Engineer: The target is a bacterial FAD-dependent thymidylate synthase, with this sequence: MQLVKPSVEILHINTDALQLIETAGRTCYKSEDKITADSAPKFSEMILKRGHESVLEHATASARFICDRGVTHEIVRHRIASYSQESTRYCDYGGAVAFVIPPWVDIEPGEYTGEDLTTIDDTLDRLWFVAMAGAEADYQHLREMGWRPEQARSVLPNSLKTEIVMTANLREWRHFFKLRCSPAAHPQMREVAIPLLAAMHAQIPVIFDDMTC

The starting minibinder is: QIQEYIEKIQENARKIQALLDRLHNHVGILSDKEIFNIGLEVEMNGRMILDNFVLIIREKRAQQ

Here is the predicted structure of the unmutated complex.
């Protein structure tokens, strides 16, 4: 079986996101004559200070999450977004099943067999490892014995790795980070939301400067 | 090969027996964690036994 850490990457942000926001926002004020090569960051700063976040809806970003099924159930609760998610159908004849290591489990990412159990020091981490190895084995045995993927997937746990693409406008991304970077958010959600916020902040600082995790 | 899979089953069964012998001989001095860890190793070896039974079935189907 494969054991993996979660990860996140930006797939796309509108190339001219700040220029698009300024153009749309200045339509409201009839101030298009103030647009210069350098005006867009200052304009976005002003609209954020005034709380006019609806203008941010004109620009979008897409991100890929590699996480477990439990985390994706939380991600998709953000309704003002579009999603594409990996199917669990490809877990048997040529592919290894992958599980996401929780942040409280001290196991290195890699490829594992049942013989590797003795390399894991913590007893409860061992119990988690046994459960994942068993879920993979049960899935593959059900497939071999005649169950279809959509039937056999019923034994796969929340720790099953999946991949999801989320596309949303920048106002919705600010709401996502406000909720999911919070100390009150689940540790596994924070593990992907915090590095994604850092990555988006690095690309368009002015939109995310007031955000903290 | 079916014979190779049978030999792997026998190896896992010998490992289980060794773990049960350790439990039988030392239960009075084993910690709760050590007893639990013996149980986890027994379970994992049992799962590997089932894997090889499935490989025997697959190989029999391929010979038909």

Analyst: All structures and binding effects discussed here are computed predictions rather than measurements.

Engineer: The first mutant carries the binder swaps E43->D and L50->M. E43 rests against target V130, and L50 against target H141. What happens?

Analyst: Predicted binding is essentially unchanged, so the starting design remains the baseline. M50 still meets H141, the shorter D43 only grazes V130, and binder R47 loses its salt bridge to target D138. Those two contacts may matter little here.

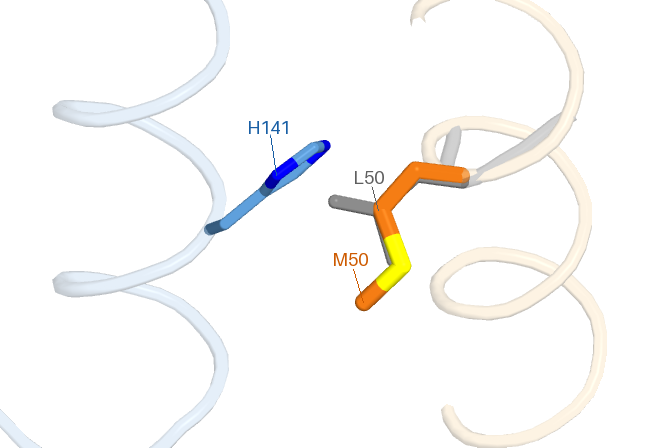
Binder swap L50->M beside target H141, with the old side chain gray, the new one orange and target residues blue. Here and below, any dashes link polar atoms that lie close in one sampled model; the text follows the consensus of the predictions, so the two can differ.

Engineer: What about E41->Q with M44->R? E41 touches target T118, while M44 sits among G114, L117, F129 and V130.

Analyst: Predicted affinity decreases, and the baseline stays. The mutant has no reliable docked position. Putting a charge into a largely nonpolar patch is a plausible cause, though Q41 could contribute.

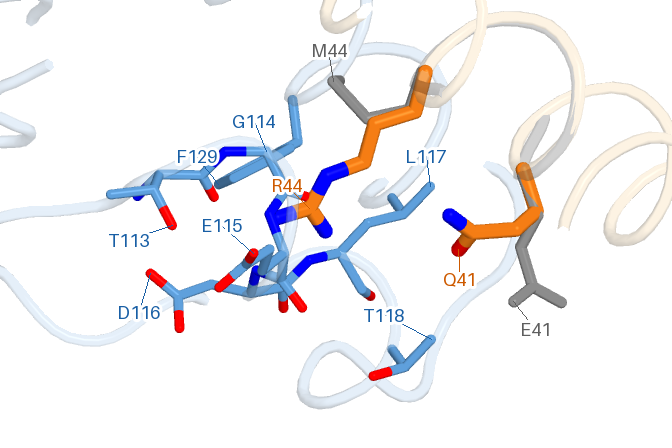
M44->R and E41->Q overlaid on the baseline pose, near target G114, L117, T118 and F129.

Engineer: And F36->Y with L40->V? F36 contacts target T123 and L127, and L40 contacts R126 and L127.

Analyst: That is a predicted loss, so neither is kept. The binder's placement becomes uncertain. Valine is shorter and less suited to a helix than leucine, and tyrosine adds a polar hydroxyl, so either might disturb the packing around L127.

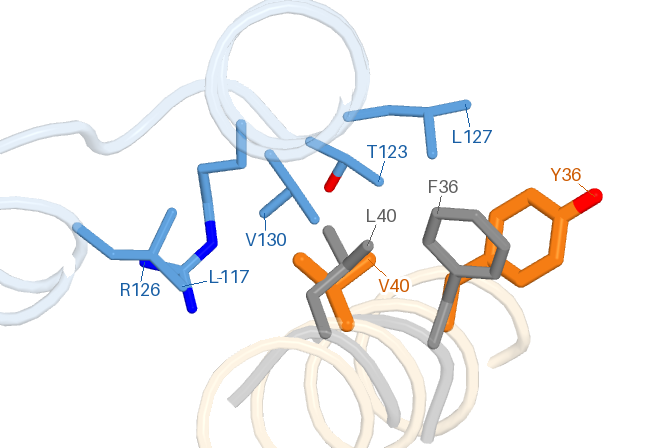
L40->V and F36->Y with target T123, R126, L127 and V130.

Engineer: Take M44->Y and L50->H, replacing the methionine in the target's L117, F129 and V130 patch and the leucine against H141.

Analyst: Predicted binding is reduced, and both are dropped. With no dependable pose, I can only infer that a rigid ring may fit this patch less well than flexible methionine. H50 may share the blame.

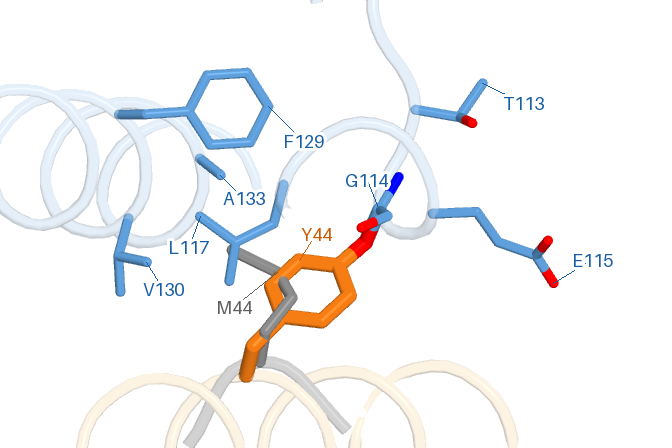
M44->Y among target G114, L117, F129, V130 and A133.

Engineer: How does E41->F with R47->I fare? E41 touches target T118, and R47 lies over G134 and forms a salt bridge with D138.

Analyst: It gives a predicted gain and becomes the baseline. F41 spreads across target L117, T118 and R126, while I47 keeps the G134 contact without the salt bridge. Binder N37 adds a hydrogen bond to R126, and M44 loses touch with F129. Burying more nonpolar surface probably helps, but I cannot divide the credit between the swaps.

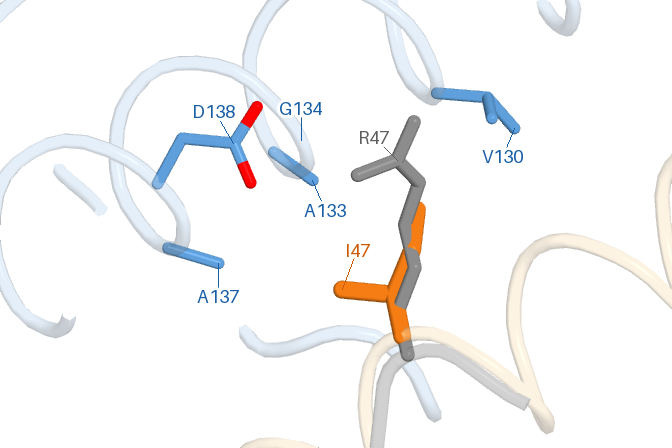
R47->I near target A133, G134, A137 and D138.

Engineer: Binder D51 hydrogen-bonds to target H141. What does D51->G do?

Analyst: The predicted loss is large, so D51 stays. No trustworthy pose emerges. Glycine removes the side chain and makes the backbone more flexible, which may unsettle the binder's second helix, the one carrying the interface.

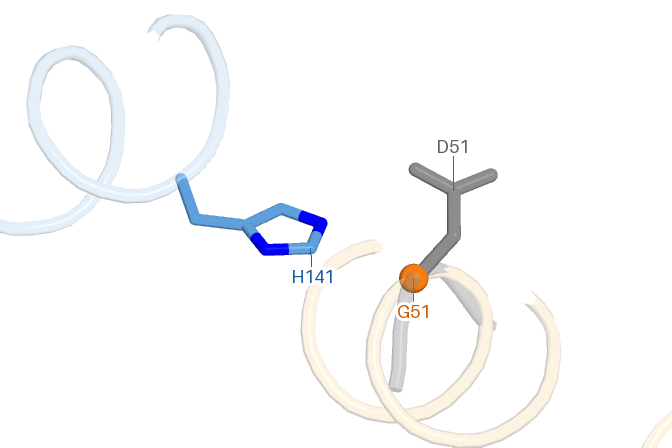
D51->G overlaid on the baseline pose, beside target H141.

Engineer: And D51->N, at that same hydrogen bond to target H141?

Analyst: Predicted affinity decreases, and the baseline holds. N51 touches H141 but makes no hydrogen bond to it. Asparagine is about the same size, so it likely gives up that interaction without reaching anything new.

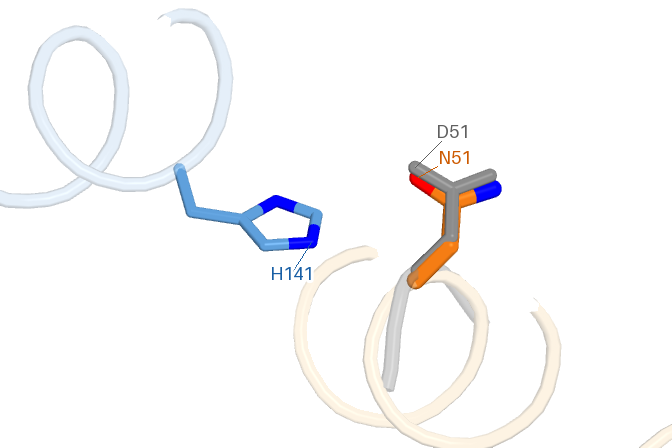
D51->N next to target H141.

Engineer: What about L50->Q alone? The leucine leans on target H141.

Analyst: Predicted binding is improved, and Q50 joins the baseline. It leans on H141 too, so the contacts offer no clear explanation. An amide may simply be more comfortable near the target's polar H141 and D138.

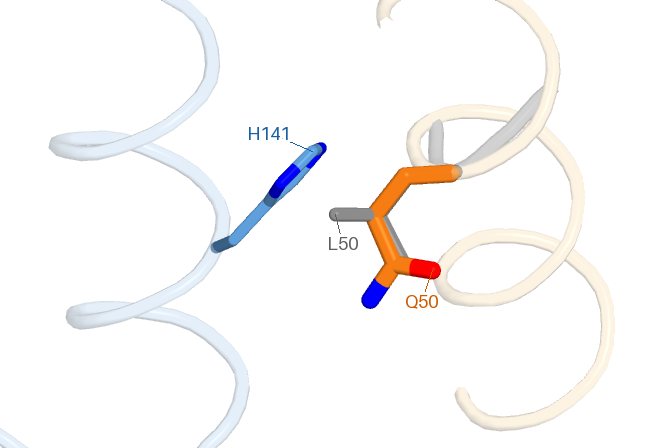
L50->Q alongside target H141.

Engineer: Now K33->E with D51->Q. K33 touches target T123, and D51 still has its hydrogen bond to H141.

Analyst: Predicted affinity increases, and both carry forward. E33 hydrogen-bonds to T123, while Q51 trades the H141 bond for packing against target A137. Binder Q50 gains a hydrogen bond to D138 but stops packing on H141. M44 regains F129, M48 reaches E115, and F36 leaves L127. Glutamine's length may offer a replacement contact that asparagine could not, though neither swap is isolated.

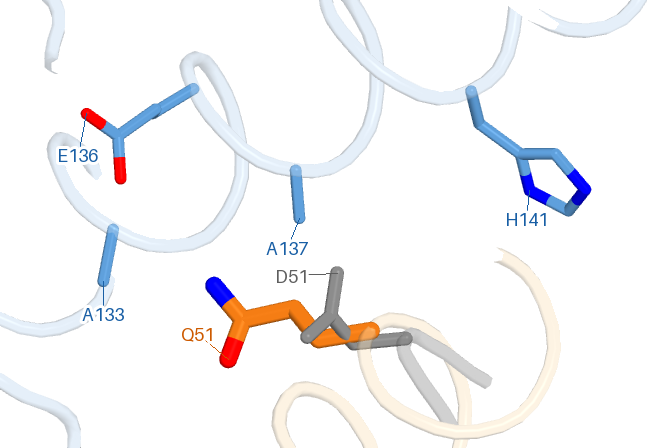
D51->Q with target A133, E136, A137 and H141.

Engineer: Consider L40->F and E43->K. L40 lies against target R126 and L127, and E43 against V130.

Analyst: Predicted binding is sharply reduced, so both are discarded. F40 contacts T123 and L127, leaving R126, and K43 still meets V130. Binder F36 and N37 stop packing on T123, and M48 leaves E115, although I47 picks up A133 and Q50 picks up A137. The ring may crowd its neighbors off T123, but the lysine's charge could also matter.

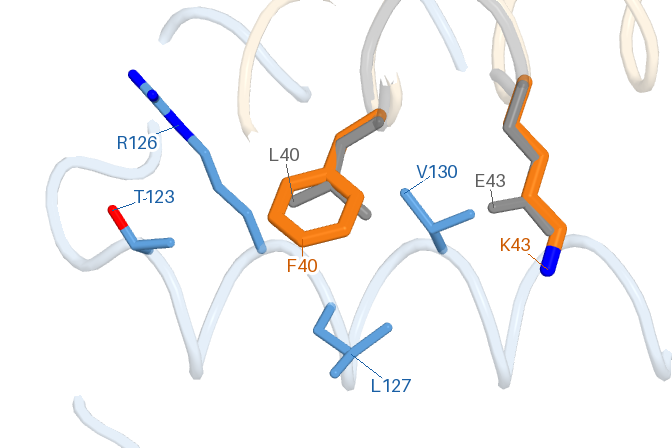
L40->F and E43->K facing target T123, R126, L127 and V130.

Engineer: E33 packs against target T123 and hydrogen-bonds to it. What comes of E33->I?

Analyst: Predicted affinity holds about level, and E33 stays. I33 hardly reaches T123, while I47 and Q50 again pick up target A133 and A137. The hydrogen bond from position 33 therefore looks dispensable.

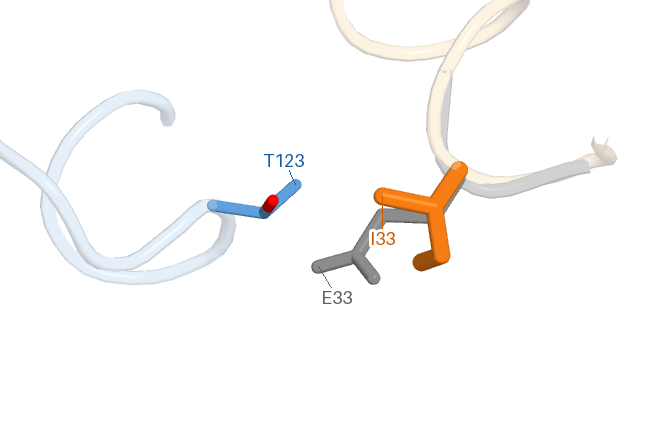
E33->I beside target T123.

Engineer: How about M48->K with Q50->K? M48 covers target G114 and E115, and Q50 hydrogen-bonds to D138 and H141.

Analyst: A large predicted loss leaves the baseline as it is. K48 forms a salt bridge with E115, K50 forms one with D138, and binder F36 regains L127. However, position 50 loses its hydrogen bond to H141. Charged groups are costly to strip of water, and these new pairs may not repay that cost.

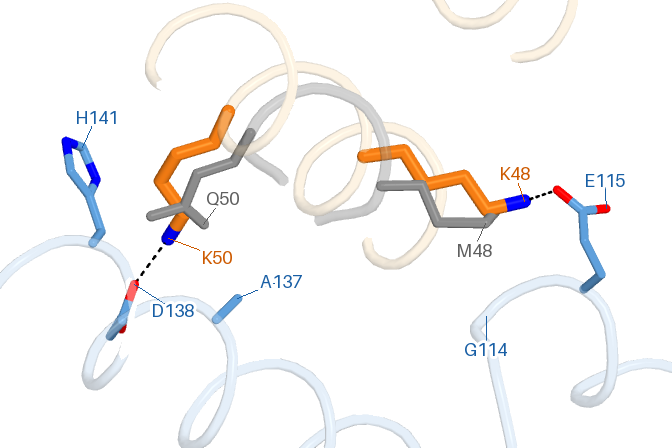
Q50->K and M48->K with target G114, E115, D138 and H141.

Engineer: What about G39->A? That glycine, in the binder's second helix, has no consistent contact with the target.

Analyst: The result is a predicted gain, and A39 enters the baseline. It makes no consistent contact either. I47 gains target A133 and Q50 gains A137, but those contacts also appear with E33->I, without benefit. More likely, alanine steadies the helix, since it favors that shape far more than glycine does.

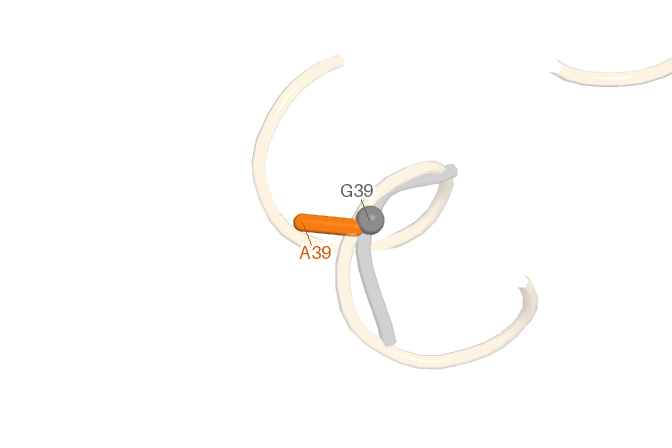
G39->A in the binder, with no target residue near enough to be drawn.

Engineer: Take F41->E and I47->R, the starting residues. F41 spans target L117, T118 and R126, and I47 covers A133 and G134.

Analyst: Predicted affinity decreases steeply, so F41 and I47 remain. The binder no longer docks convincingly. This supports the value of the nonpolar pair, without showing which member matters more.

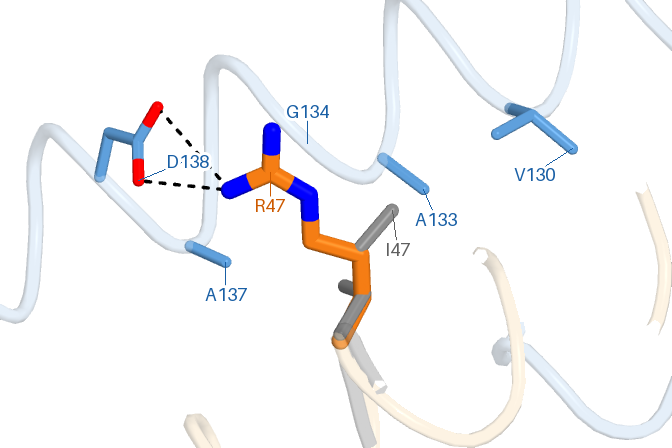
I47->R near target V130, A133, G134, A137 and D138.

Engineer: And F41->L with V54->H? F41 has those same three partners, and V54 sits against target H141 and E144.

Analyst: That brings a large predicted loss, and neither is kept. L41 only brushes L117 and T118, and H54 touches just E144. Binder I47 loses A133, and Q50 loses its hydrogen bond to H141. Leucine seems too small to replace the ring, while histidine may disturb the fit around H141.

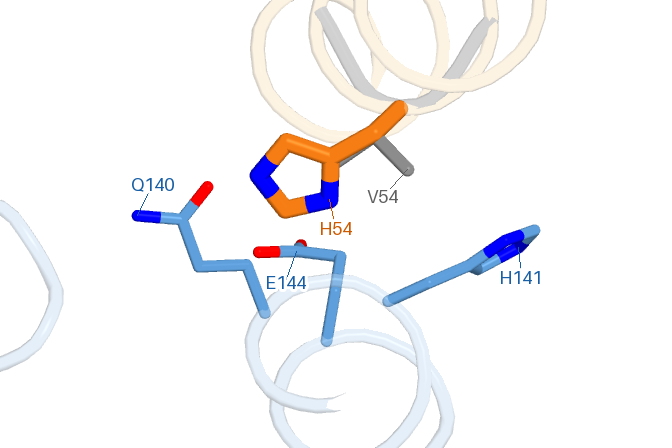
V54->H with target Q140, H141 and E144.

Engineer: What does I47->L do, where isoleucine covers target A133 and G134?

Analyst: Predicted binding is reduced, so isoleucine stays. Leucine touches the same two residues, which leaves the difference unexplained. Perhaps isoleucine's branch near the backbone fits these small target residues more closely.

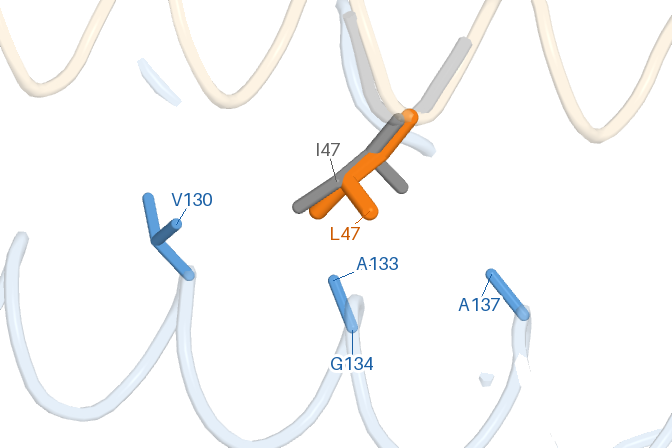
I47->L facing target V130, A133, G134 and A137.

Engineer: Now E43->Q and R58->M. E43 rests on target V130, and R58 packs against E144 and forms a salt bridge with it.

Analyst: There is a predicted loss, and the baseline stands. Both new residues keep their packing partners, but methionine cannot form the salt bridge. That is a likely cause, although removing the charge at 43 may contribute.

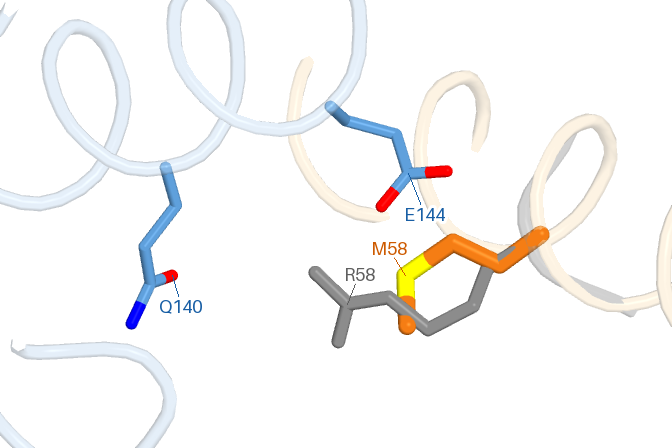
R58->M beside target Q140 and E144.

Engineer: What about F41->L with M48->R? F41 spans target L117, T118 and R126, and M48 covers G114 and E115.

Analyst: Predicted binding is greatly reduced, and both are rejected. R48 keeps its packing and adds a salt bridge to E115, but L41 again scarcely reaches L117 and T118, and binder M44 loses V130. Both mutants with L41 fare badly, which points to the missing ring. So do both with a positive charge at 48, so the blame remains shared.

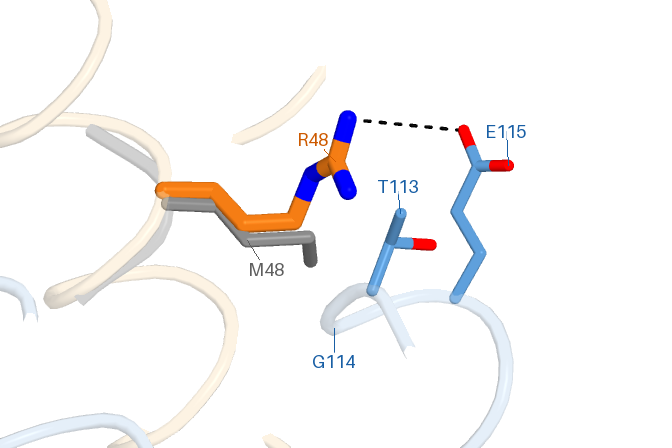
M48->R near target T113, G114 and E115.

Engineer: Which design is best overall?

Analyst: The baseline carrying K33->E, G39->A, E41->F, R47->I, L50->Q and D51->Q. It has a confidently modelled interface and a large predicted gain over the start. Its sequence is: QIQEYIEKIQENARKIQALLDRLHNHVGILSDEEIFNIALFVEMNGIMIQQNFVLIIREKRAQQ

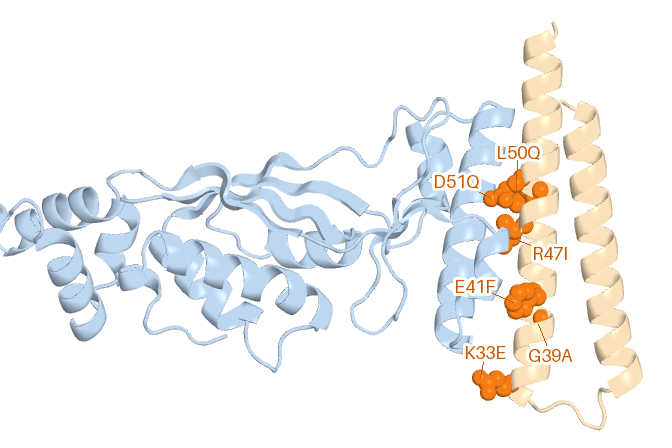
The whole final complex, with the target pale blue, the binder pale orange and the side chains that differ from the start as orange spheres.

Engineer: So what does this target want from a binder?

Analyst: The predictions favor a steady helix, with alanine rather than glycine at binder position 39, presenting a nonpolar center. L40 lies on target R126 and L127, and aromatic F41 spans L117, T118 and R126. Flexible M44 fills the patch around L117, F129 and V130, I47 covers A133 and G134, and M48 covers G114 and E115.

Around that center, they favor polar side chains. N37 hydrogen-bonds to target T123 and R126, Q50 to D138 and H141, and Q51 rests on A137. Beyond compact V54, which meets H141 and E144, the positive R58 and R61 pair with E144. Position 33 tolerates either glutamate or isoleucine.

The clearest swaps to avoid are glycine or asparagine at 51 and leucine at 47. Evidence from paired swaps also argues against losing the ring at 41, replacing L40, M44 or R58, and adding positive charges at 48 and 50. In these predictions, a new salt bridge is no guarantee of a better design, and close nonpolar fit appears to count for more.